# Tuning a nanobody against a fungal deaminase, one swap at a time

The target is a CMP/dCMP-type deaminase domain-containing protein from Eurotiomycetes.

Target sequence: MTTELSTHLHYLSQCLALAACSPPKPTNFRVGAILLLRRYPTASDPDPDQQTTLDDRVLSTGYTLELRGNTHAEQCCLSKYASHHGVLEEDVGIPLQQERGDDPHAKIVMYVTMEPCGERLSGNKACATRIVETRRNGRGGIDRVYFGVKEPGTFVGESQGCKMLDAARVGWELVEGMEDEILKIAKAGHGLGEGGTNVDDISAEERQRQEEMPRNPKKRMMEI

Starting nanobody (VHH) sequence: QVQLVESGGGVVQPGRSLRLSCAASGFTGSWPFMGWYRQAPGKQRELVAYIIPAVDIIRYADSVKGRFTISRDNSKNTMYLQMNSLKPEDTAVYYCARSSEGIPLTIYWGQGTQVTVSS

Here is the predicted structure of the unmutated complex.
Amino acid sequence: MTTELSTHLHYLSQCLALAACSPPKPTNFRVGAILLLRRYPTASDPDPDQQTTLDDRVLSTGYTLELRGNTHAEQCCLSKYASHHGVLEEDVGIPLQQERGDDPHAKIVMYVTMEPCGERLSGNKACATRIVETRRNGRGGIDRVYFGVKEPGTFVGESQGCKMLDAARVGWELVEGMEDEILKIAKAGHGLGEGGTNVDDISAEERQRQEEMPRNPKKRMMEI
Amino acid sequence: QVQLVESGGGVVQPGRSLRLSCAASGFTGSWPFMGWYRQAPGKQRELVAYIIPAVDIIRYADSVKGRFTISRDNSKNTMYLQMNSLKPEDTAVYYCARSSEGIPLTIYWGQGTQVTVSS
Repeated sequence: MTTELSTHLHYLSQCLALAACSPPKPTNFRVGAILLLRRYPTASDPDPDQQTTLDDRVLSTGYTLELRGNTHAEQCCLSKYASHHGVLEEDVGIPLQQERGDDPHAKIVMYVTMEPCGERLSGNKACATRIVETRRNGRGGIDRVYFGVKEPGTFVGESQGCKMLDAARVGWELVEGMEDEILKIAKAGHGLGEGGTNVDDISAEERQRQEEMPRNPKKRMMEI
Repeated sequence: QVQLVESGGGVVQPGRSLRLSCAASGFTGSWPFMGWYRQAPGKQRELVAYIIPAVDIIRYADSVKGRFTISRDNSKNTMYLQMNSLKPEDTAVYYCARSSEGIPLTIYWGQGTQVTVSS
């Protein structure tokens, strides 16, 4: 297993845990996302006590329906980062460039369990568009996206989302090895009923679980 | 403060078994992720097995599938790794890890326990 593969599986497993926080709905895939700053150490000998193999710092997280509205994981991730920095989402490239500082090798990376969508049926801004727009007017945004499963019904690299990333020169990679687990969580709500679009469309057991746990998005966001 | 303490490591012959434990203390709340990692000499730390409790997902690395079993006892706030049919390539320092909800995602690590498989 390559060093990068073990790192990718680490972050995608965390994204999967985030996806499991999303309420299951018939109309949504449960997705999780992590935005991070990645630095490549220049030391000749990696620190064996380091908990990650790269000098990574998590900047934000998100999961489907974490924020109000029909919100995707990538959207929640970027919106929370923007709010934390007091900027509009379209301006997150500014604080992202500040995160890199003077390190020419530092990268802004997003891990997401499922390929970013290229089109939303609602007409809302697609997640691939949101990712590309982080780079507008200054090249301060996301450099690379890793995902664990392609959007169902498409070929890897042939989806509209990946084509949009390619056109904007945002790198992407499908990380193999977690497809079954990711799809199981992503589709968990698809067997609950048809046509449900209401937040009240969760099981009584899930409703009780949510009522017994902290649900304050600000609390989750403020643990940083 | 959160602490994770691994135990159960040792030196064993190939084909034998060990059971690792990871006791957690100092945290109130839920763990969306619980996992075992290992790091062999000169290699990067790799994910071995994990549990996502909210959805009862358990996953194993291909190299240990069918030989290792991860489990938990929530009443003791303890996670386990049963390692059967041990091979020399399983030699590593084993770490438990747990993540909590939040921004950023907070990952807690134990100090590690050595497992050595040799004749």

Residues are numbered sequentially along each chain, not by an antibody scheme. Every structure and outcome here comes from computation rather than a laboratory measurement.

The site centres on a helix near the target's N-terminus. Binder Y37 and W109 meet its H10, binder S99 hydrogen-bonds to its Q14, and binder F33, Y50, I52 and V55 cover the face running from S13 to A20. On one flank, binder R59 in CDR2 forms a salt bridge with target E181. On the other, CDR3 reaches target V58 and K80.

Each mutant is compared with the parent sequence, meaning the best design so far.

## P104->T

Following P104->T, the binder is predicted to bind the target more tightly. In CDR3, proline rests against target V58, whereas threonine lies against neighbouring L59 on the same strand. Binder Y50 also gains a hydrogen bond to target S13. Removing proline's ring may let the loop settle better along the strand. This mutant becomes the parent sequence.

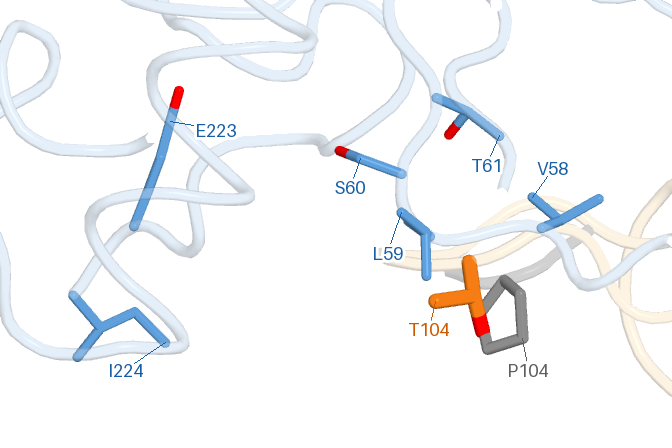
P104->T near target V58, L59, S60 and T61, with the old side chain gray, the new one orange and target residues blue. Only one of the repeated predictions is pictured each time, with dashes for its possible hydrogen bonds; the text goes by what most predictions agree on, which may be fewer bonds.

## P53->V

As a result of P53->V, predicted affinity falls. Neither residue makes lasting contact with the target from this CDR2 position, yet the hydrogen bonds from binder Q44 to the target's T52 backbone and from binder Y50 to target S13 disappear. Proline may help indirectly by shaping the loop, and it stays.

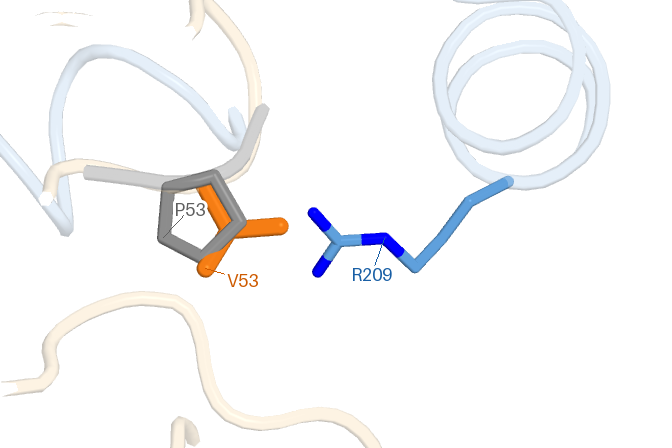
P53->V with target R209, the old binder overlaid on the new pose.

## S99->N

For S99->N, the computed verdict is strongly detrimental. Like serine, asparagine hydrogen-bonds from CDR3 to target Q14, but binder Y50 loses its bond to target S13. A larger side chain may keep the same partner only by nudging its surroundings. The swap is dropped.

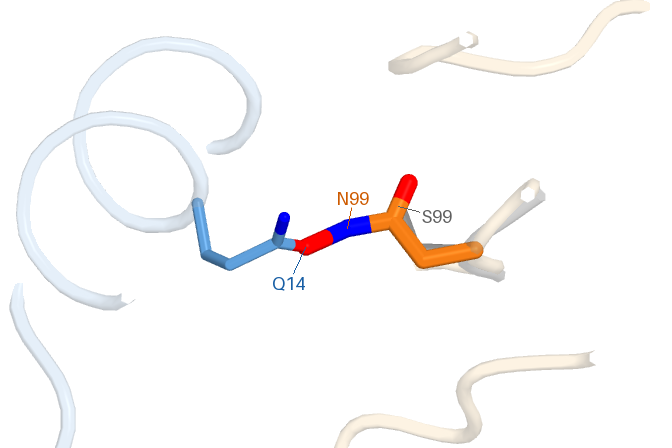
S99->N beside target Q14.

## F33->S

With F33->S, the binder is expected to hold the target far less firmly. This CDR1 ring lies over target Q14 and A17, in the middle of the helix. The serine mutant cannot be placed reliably on the target, so its contacts are unknown. A small polar group probably cannot replace the ring's broad nonpolar surface, and F33 remains.

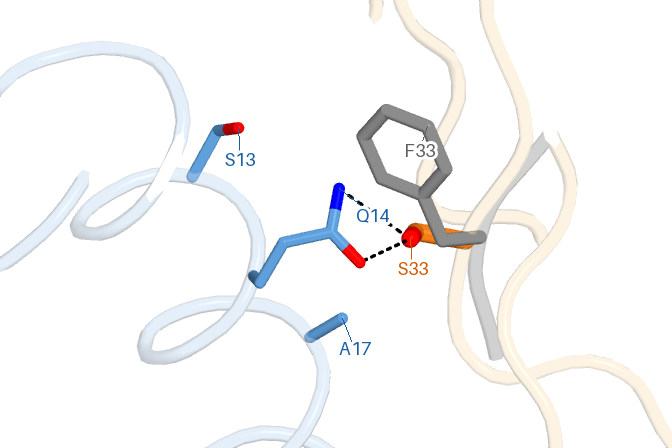
F33->S with target S13, Q14 and A17.

## P32->D

Following P32->D, predicted binding is about as tight as that of the parent sequence. Proline in CDR1 sits against target A17, while aspartate only grazes A17 and C21. Binder Y50 loses its bond to target S13, and binder L105 leaves target Q14, so these losses are not always costly. The swap is not carried forward.

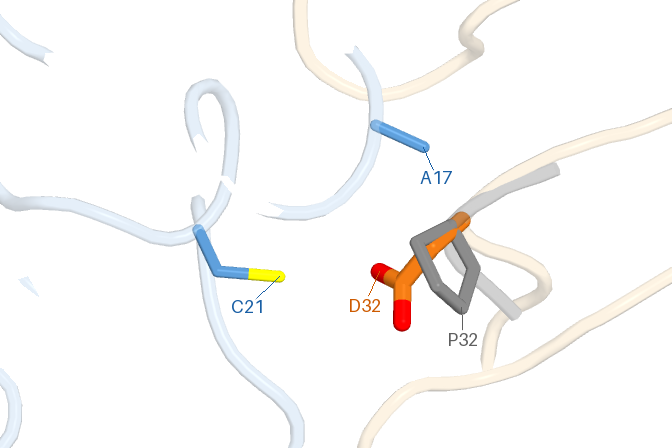
P32->D near target A17 and C21.

## G102->S

As a result of G102->S, the binder gains predicted affinity. The glycine backbone in CDR3 hydrogen-bonds to target T61 and K80, whereas serine merely brushes T61. Binder P32 also leaves target A17, and binder Q44 loses its bond to the target's T52 backbone. These contacts do not explain the gain, though replacing flexible glycine might steady the loop. The parent sequence now carries G102->S + P104->T.

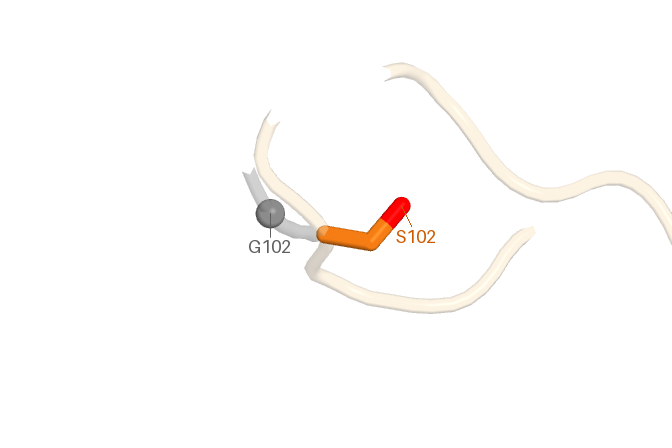
G102->S, with no target residue near enough to be drawn.

## I107->E

The I107->E mutant is predicted to be much worse. Isoleucine in CDR3 lightly touches target H10 and Q14. Glutamate finds no stable partner, the binder shifts on the target, and binder Y50 loses its bond to target S13. An unpaired charge may be unwelcome so close to the interface. The parent sequence stands.

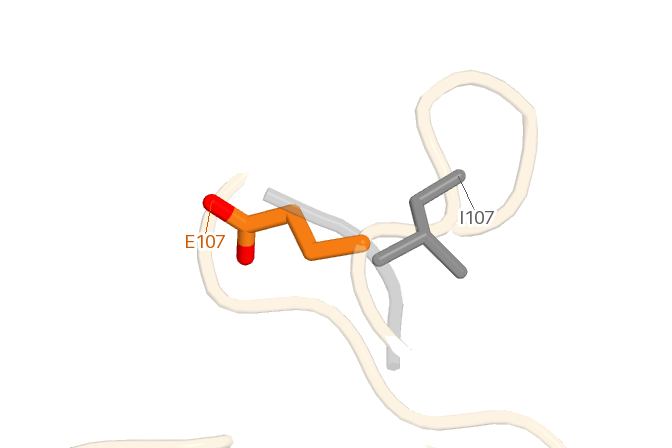
I107->E, with the old binder overlaid on the new pose and no target residue close enough to show.

## E101->D

With E101->D, the modelled grip is far weaker. Neither acid contacts the target consistently, but the effects spread. Hydrogen bonds vanish between binder Y50 and target S13, binder S99 and target Q14, and the backbones of binder I103 and target T61. New packing of binder F33 on target S13 and binder L105 on target T61 does not compensate. Glutamate's extra carbon may support the shape of CDR3, and E101 is kept.

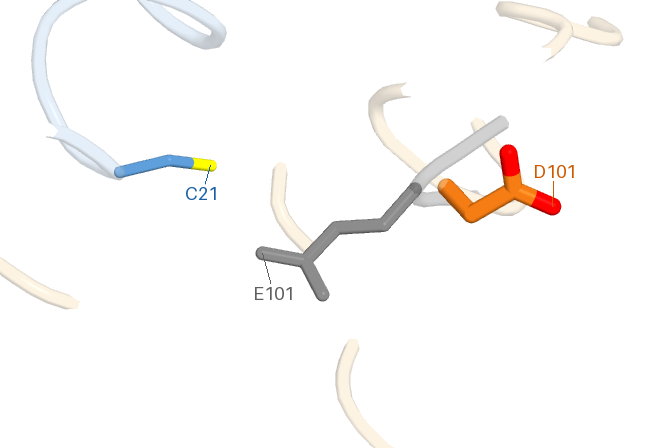
E101->D with target C21.

## I107->V

Following I107->V, the binder is expected to bind less tightly. Isoleucine skims target H10 and Q14, while the shorter valine skims only Q14. Binder Y37 picks up target L54, but binder Y50 loses its bond to target S13. Valine is uncharged, so charge cannot be this position's only concern. Isoleucine stays.

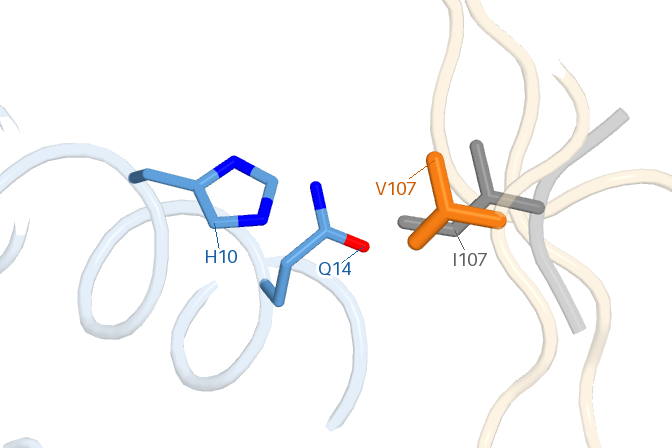
I107->V beside target H10 and Q14.

## T104->P

As a result of T104->P, which restores the starting residue, predicted affinity drops sharply. Threonine makes only glancing contact with target V58, L59 and T61 in the current parent sequence. Proline presses against V58, but the backbone of binder I103 loses its hydrogen bonds to target T61, and binder Y50 its bond to target S13. The rigid ring seems to keep the neighbouring backbone from pairing with the strand. Threonine is retained.

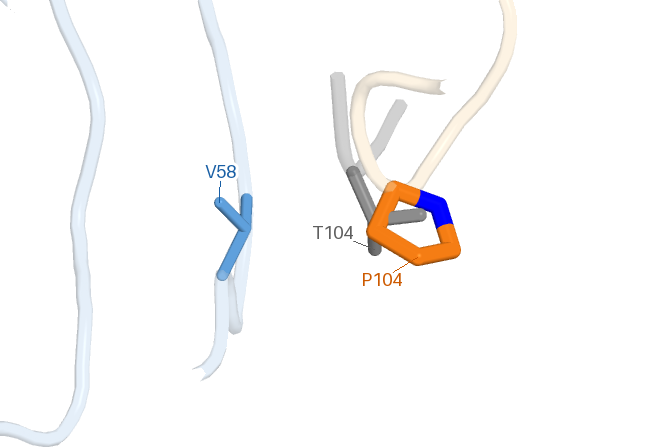
T104->P near target V58, the old binder overlaid on the new pose.

## L105->N

For L105->N, the computed verdict is a large loss. Leucine in CDR3 nestles against target Q14 and V58, spanning helix and strand. Asparagine trades that packing for a hydrogen bond to Q14, while binder S99 loses its own bond to that residue. The spot appears to need nonpolar bulk more than another polar partner, and the swap is discarded.

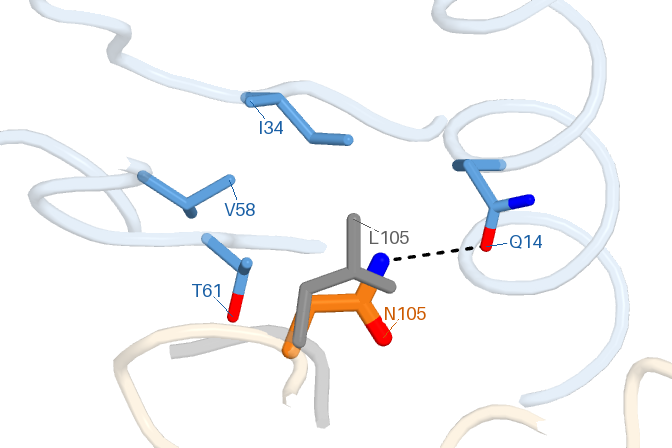
L105->N among target Q14, I34, V58 and T61.

## R59->K

With R59->K, the binder is predicted to hold the target about as firmly as before. Lysine reproduces arginine's packing and salt bridge with target E181, and its hydrogen bond to the target's G177 backbone. Binder F33 gains contact with target S13 as binder Y50 loses its bond there. Either long, positive side chain seems adequate, and the parent sequence keeps arginine.

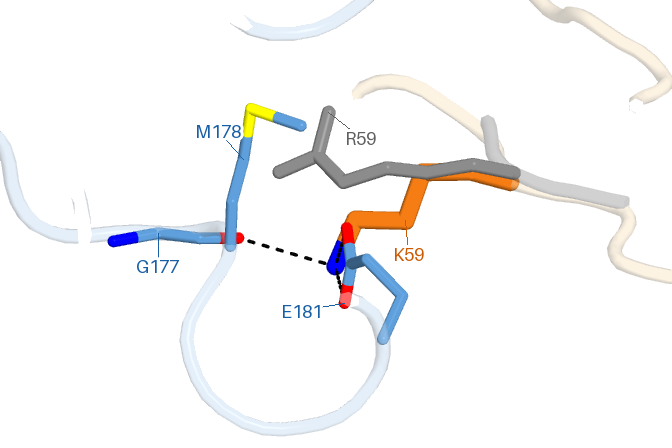
R59->K with target G177, M178 and E181.

## I107->L

Following I107->L, predicted binding is much weaker. Leucine leans on target Q14, where isoleucine only brushes Q14 and H10. Binder S99 loses its bond to Q14, binder Y50 its bond to target S13, and binder I103 its backbone pairing with target T61. The two side chains are isomers, which points to shape. Given the glutamate and valine results too, isoleucine may fill this space without disturbing its neighbours. It stays.

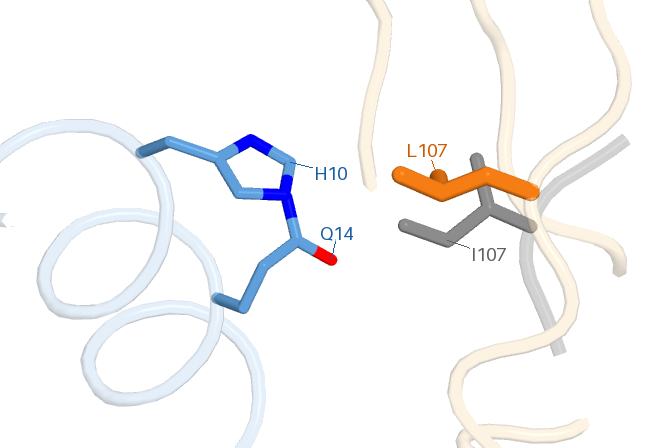
I107->L next to target H10 and Q14.

## T104->G

As a result of T104->G, modelled affinity declines. Glycine gives up threonine's light contacts with target V58, L59 and T61. Binder L105 now reaches T61, but binder I103 loses its backbone bonds there and binder F33 leaves target A17. Rigid proline and flexible glycine both break the strand pairing, suggesting that it needs a backbone between those extremes. The swap is dropped.

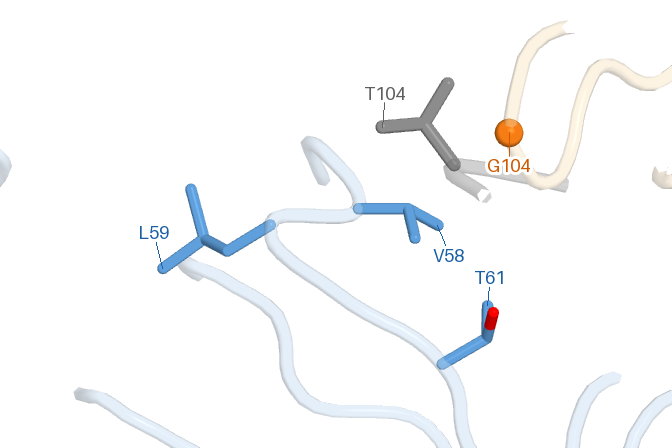
T104->G alongside target V58, L59 and T61.

## S99->M

The computed verdict on S99->M is detrimental. Methionine replaces serine's hydrogen bond to target Q14 with packing against target Q14, A17 and L18. Binder L105 gains target T61, while binder Y50 loses its bond to target S13. Together with the asparagine result, this suggests that the position suits a residue both small and polar. The parent sequence is unchanged.

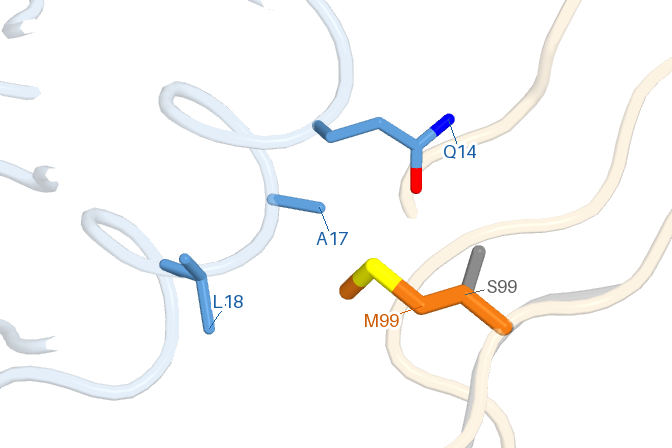
S99->M with target Q14, A17 and L18.

## The resulting design

The best design carries G102->S + P104->T and is predicted to bind far better than the starting nanobody.

Final sequence: QVQLVESGGGVVQPGRSLRLSCAASGFTGSWPFMGWYRQAPGKQRELVAYIIPAVDIIRYADSVKGRFTISRDNSKNTMYLQMNSLKPEDTAVYYCARSSESITLTIYWGQGTQVTVSS

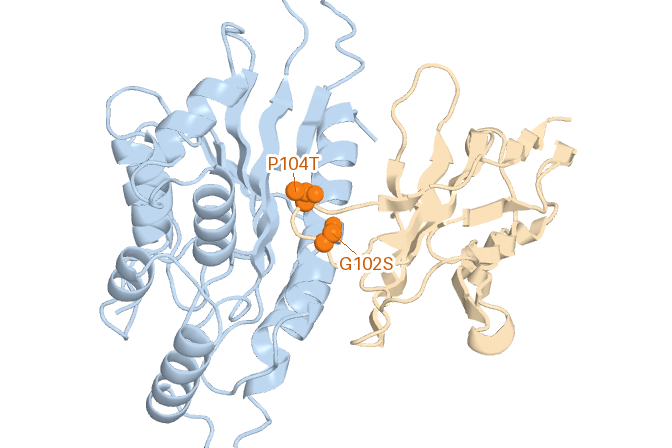
The whole final complex, with the target pale blue, the binder pale orange and the side chains from G102->S + P104->T as orange spheres.

## What this target wants from a binder

Along the target's N-terminal helix, the predictions favor nonpolar cover with well-placed hydrogen bonds. That means binder F33's ring over target Q14 and A17, a small polar S99 bonding to Q14, and a hydrophobic L105 bridging to target V58. Binder Y37, Y50, I52 and V55 also line this helix, though no swap tests them. The bond from Y50 to target S13 disappears in many weaker mutants but also in neutral ones, so it is a poor guide alone.

On the flanks, the predictions favor arginine or lysine at binder position 59, facing target E181, and a CDR3 whose I103 backbone pairs with target T61. In that loop, serine at 102 does better than glycine, and threonine at 104 better than glycine or proline.

The predictions argue against small polar replacements for binder F33 or L105, and against larger residues at 99. They also favor keeping binder P53, E101 and I107. These residues make little or no target contact, yet every swap tried there, even a conservative one, lowers predicted affinity.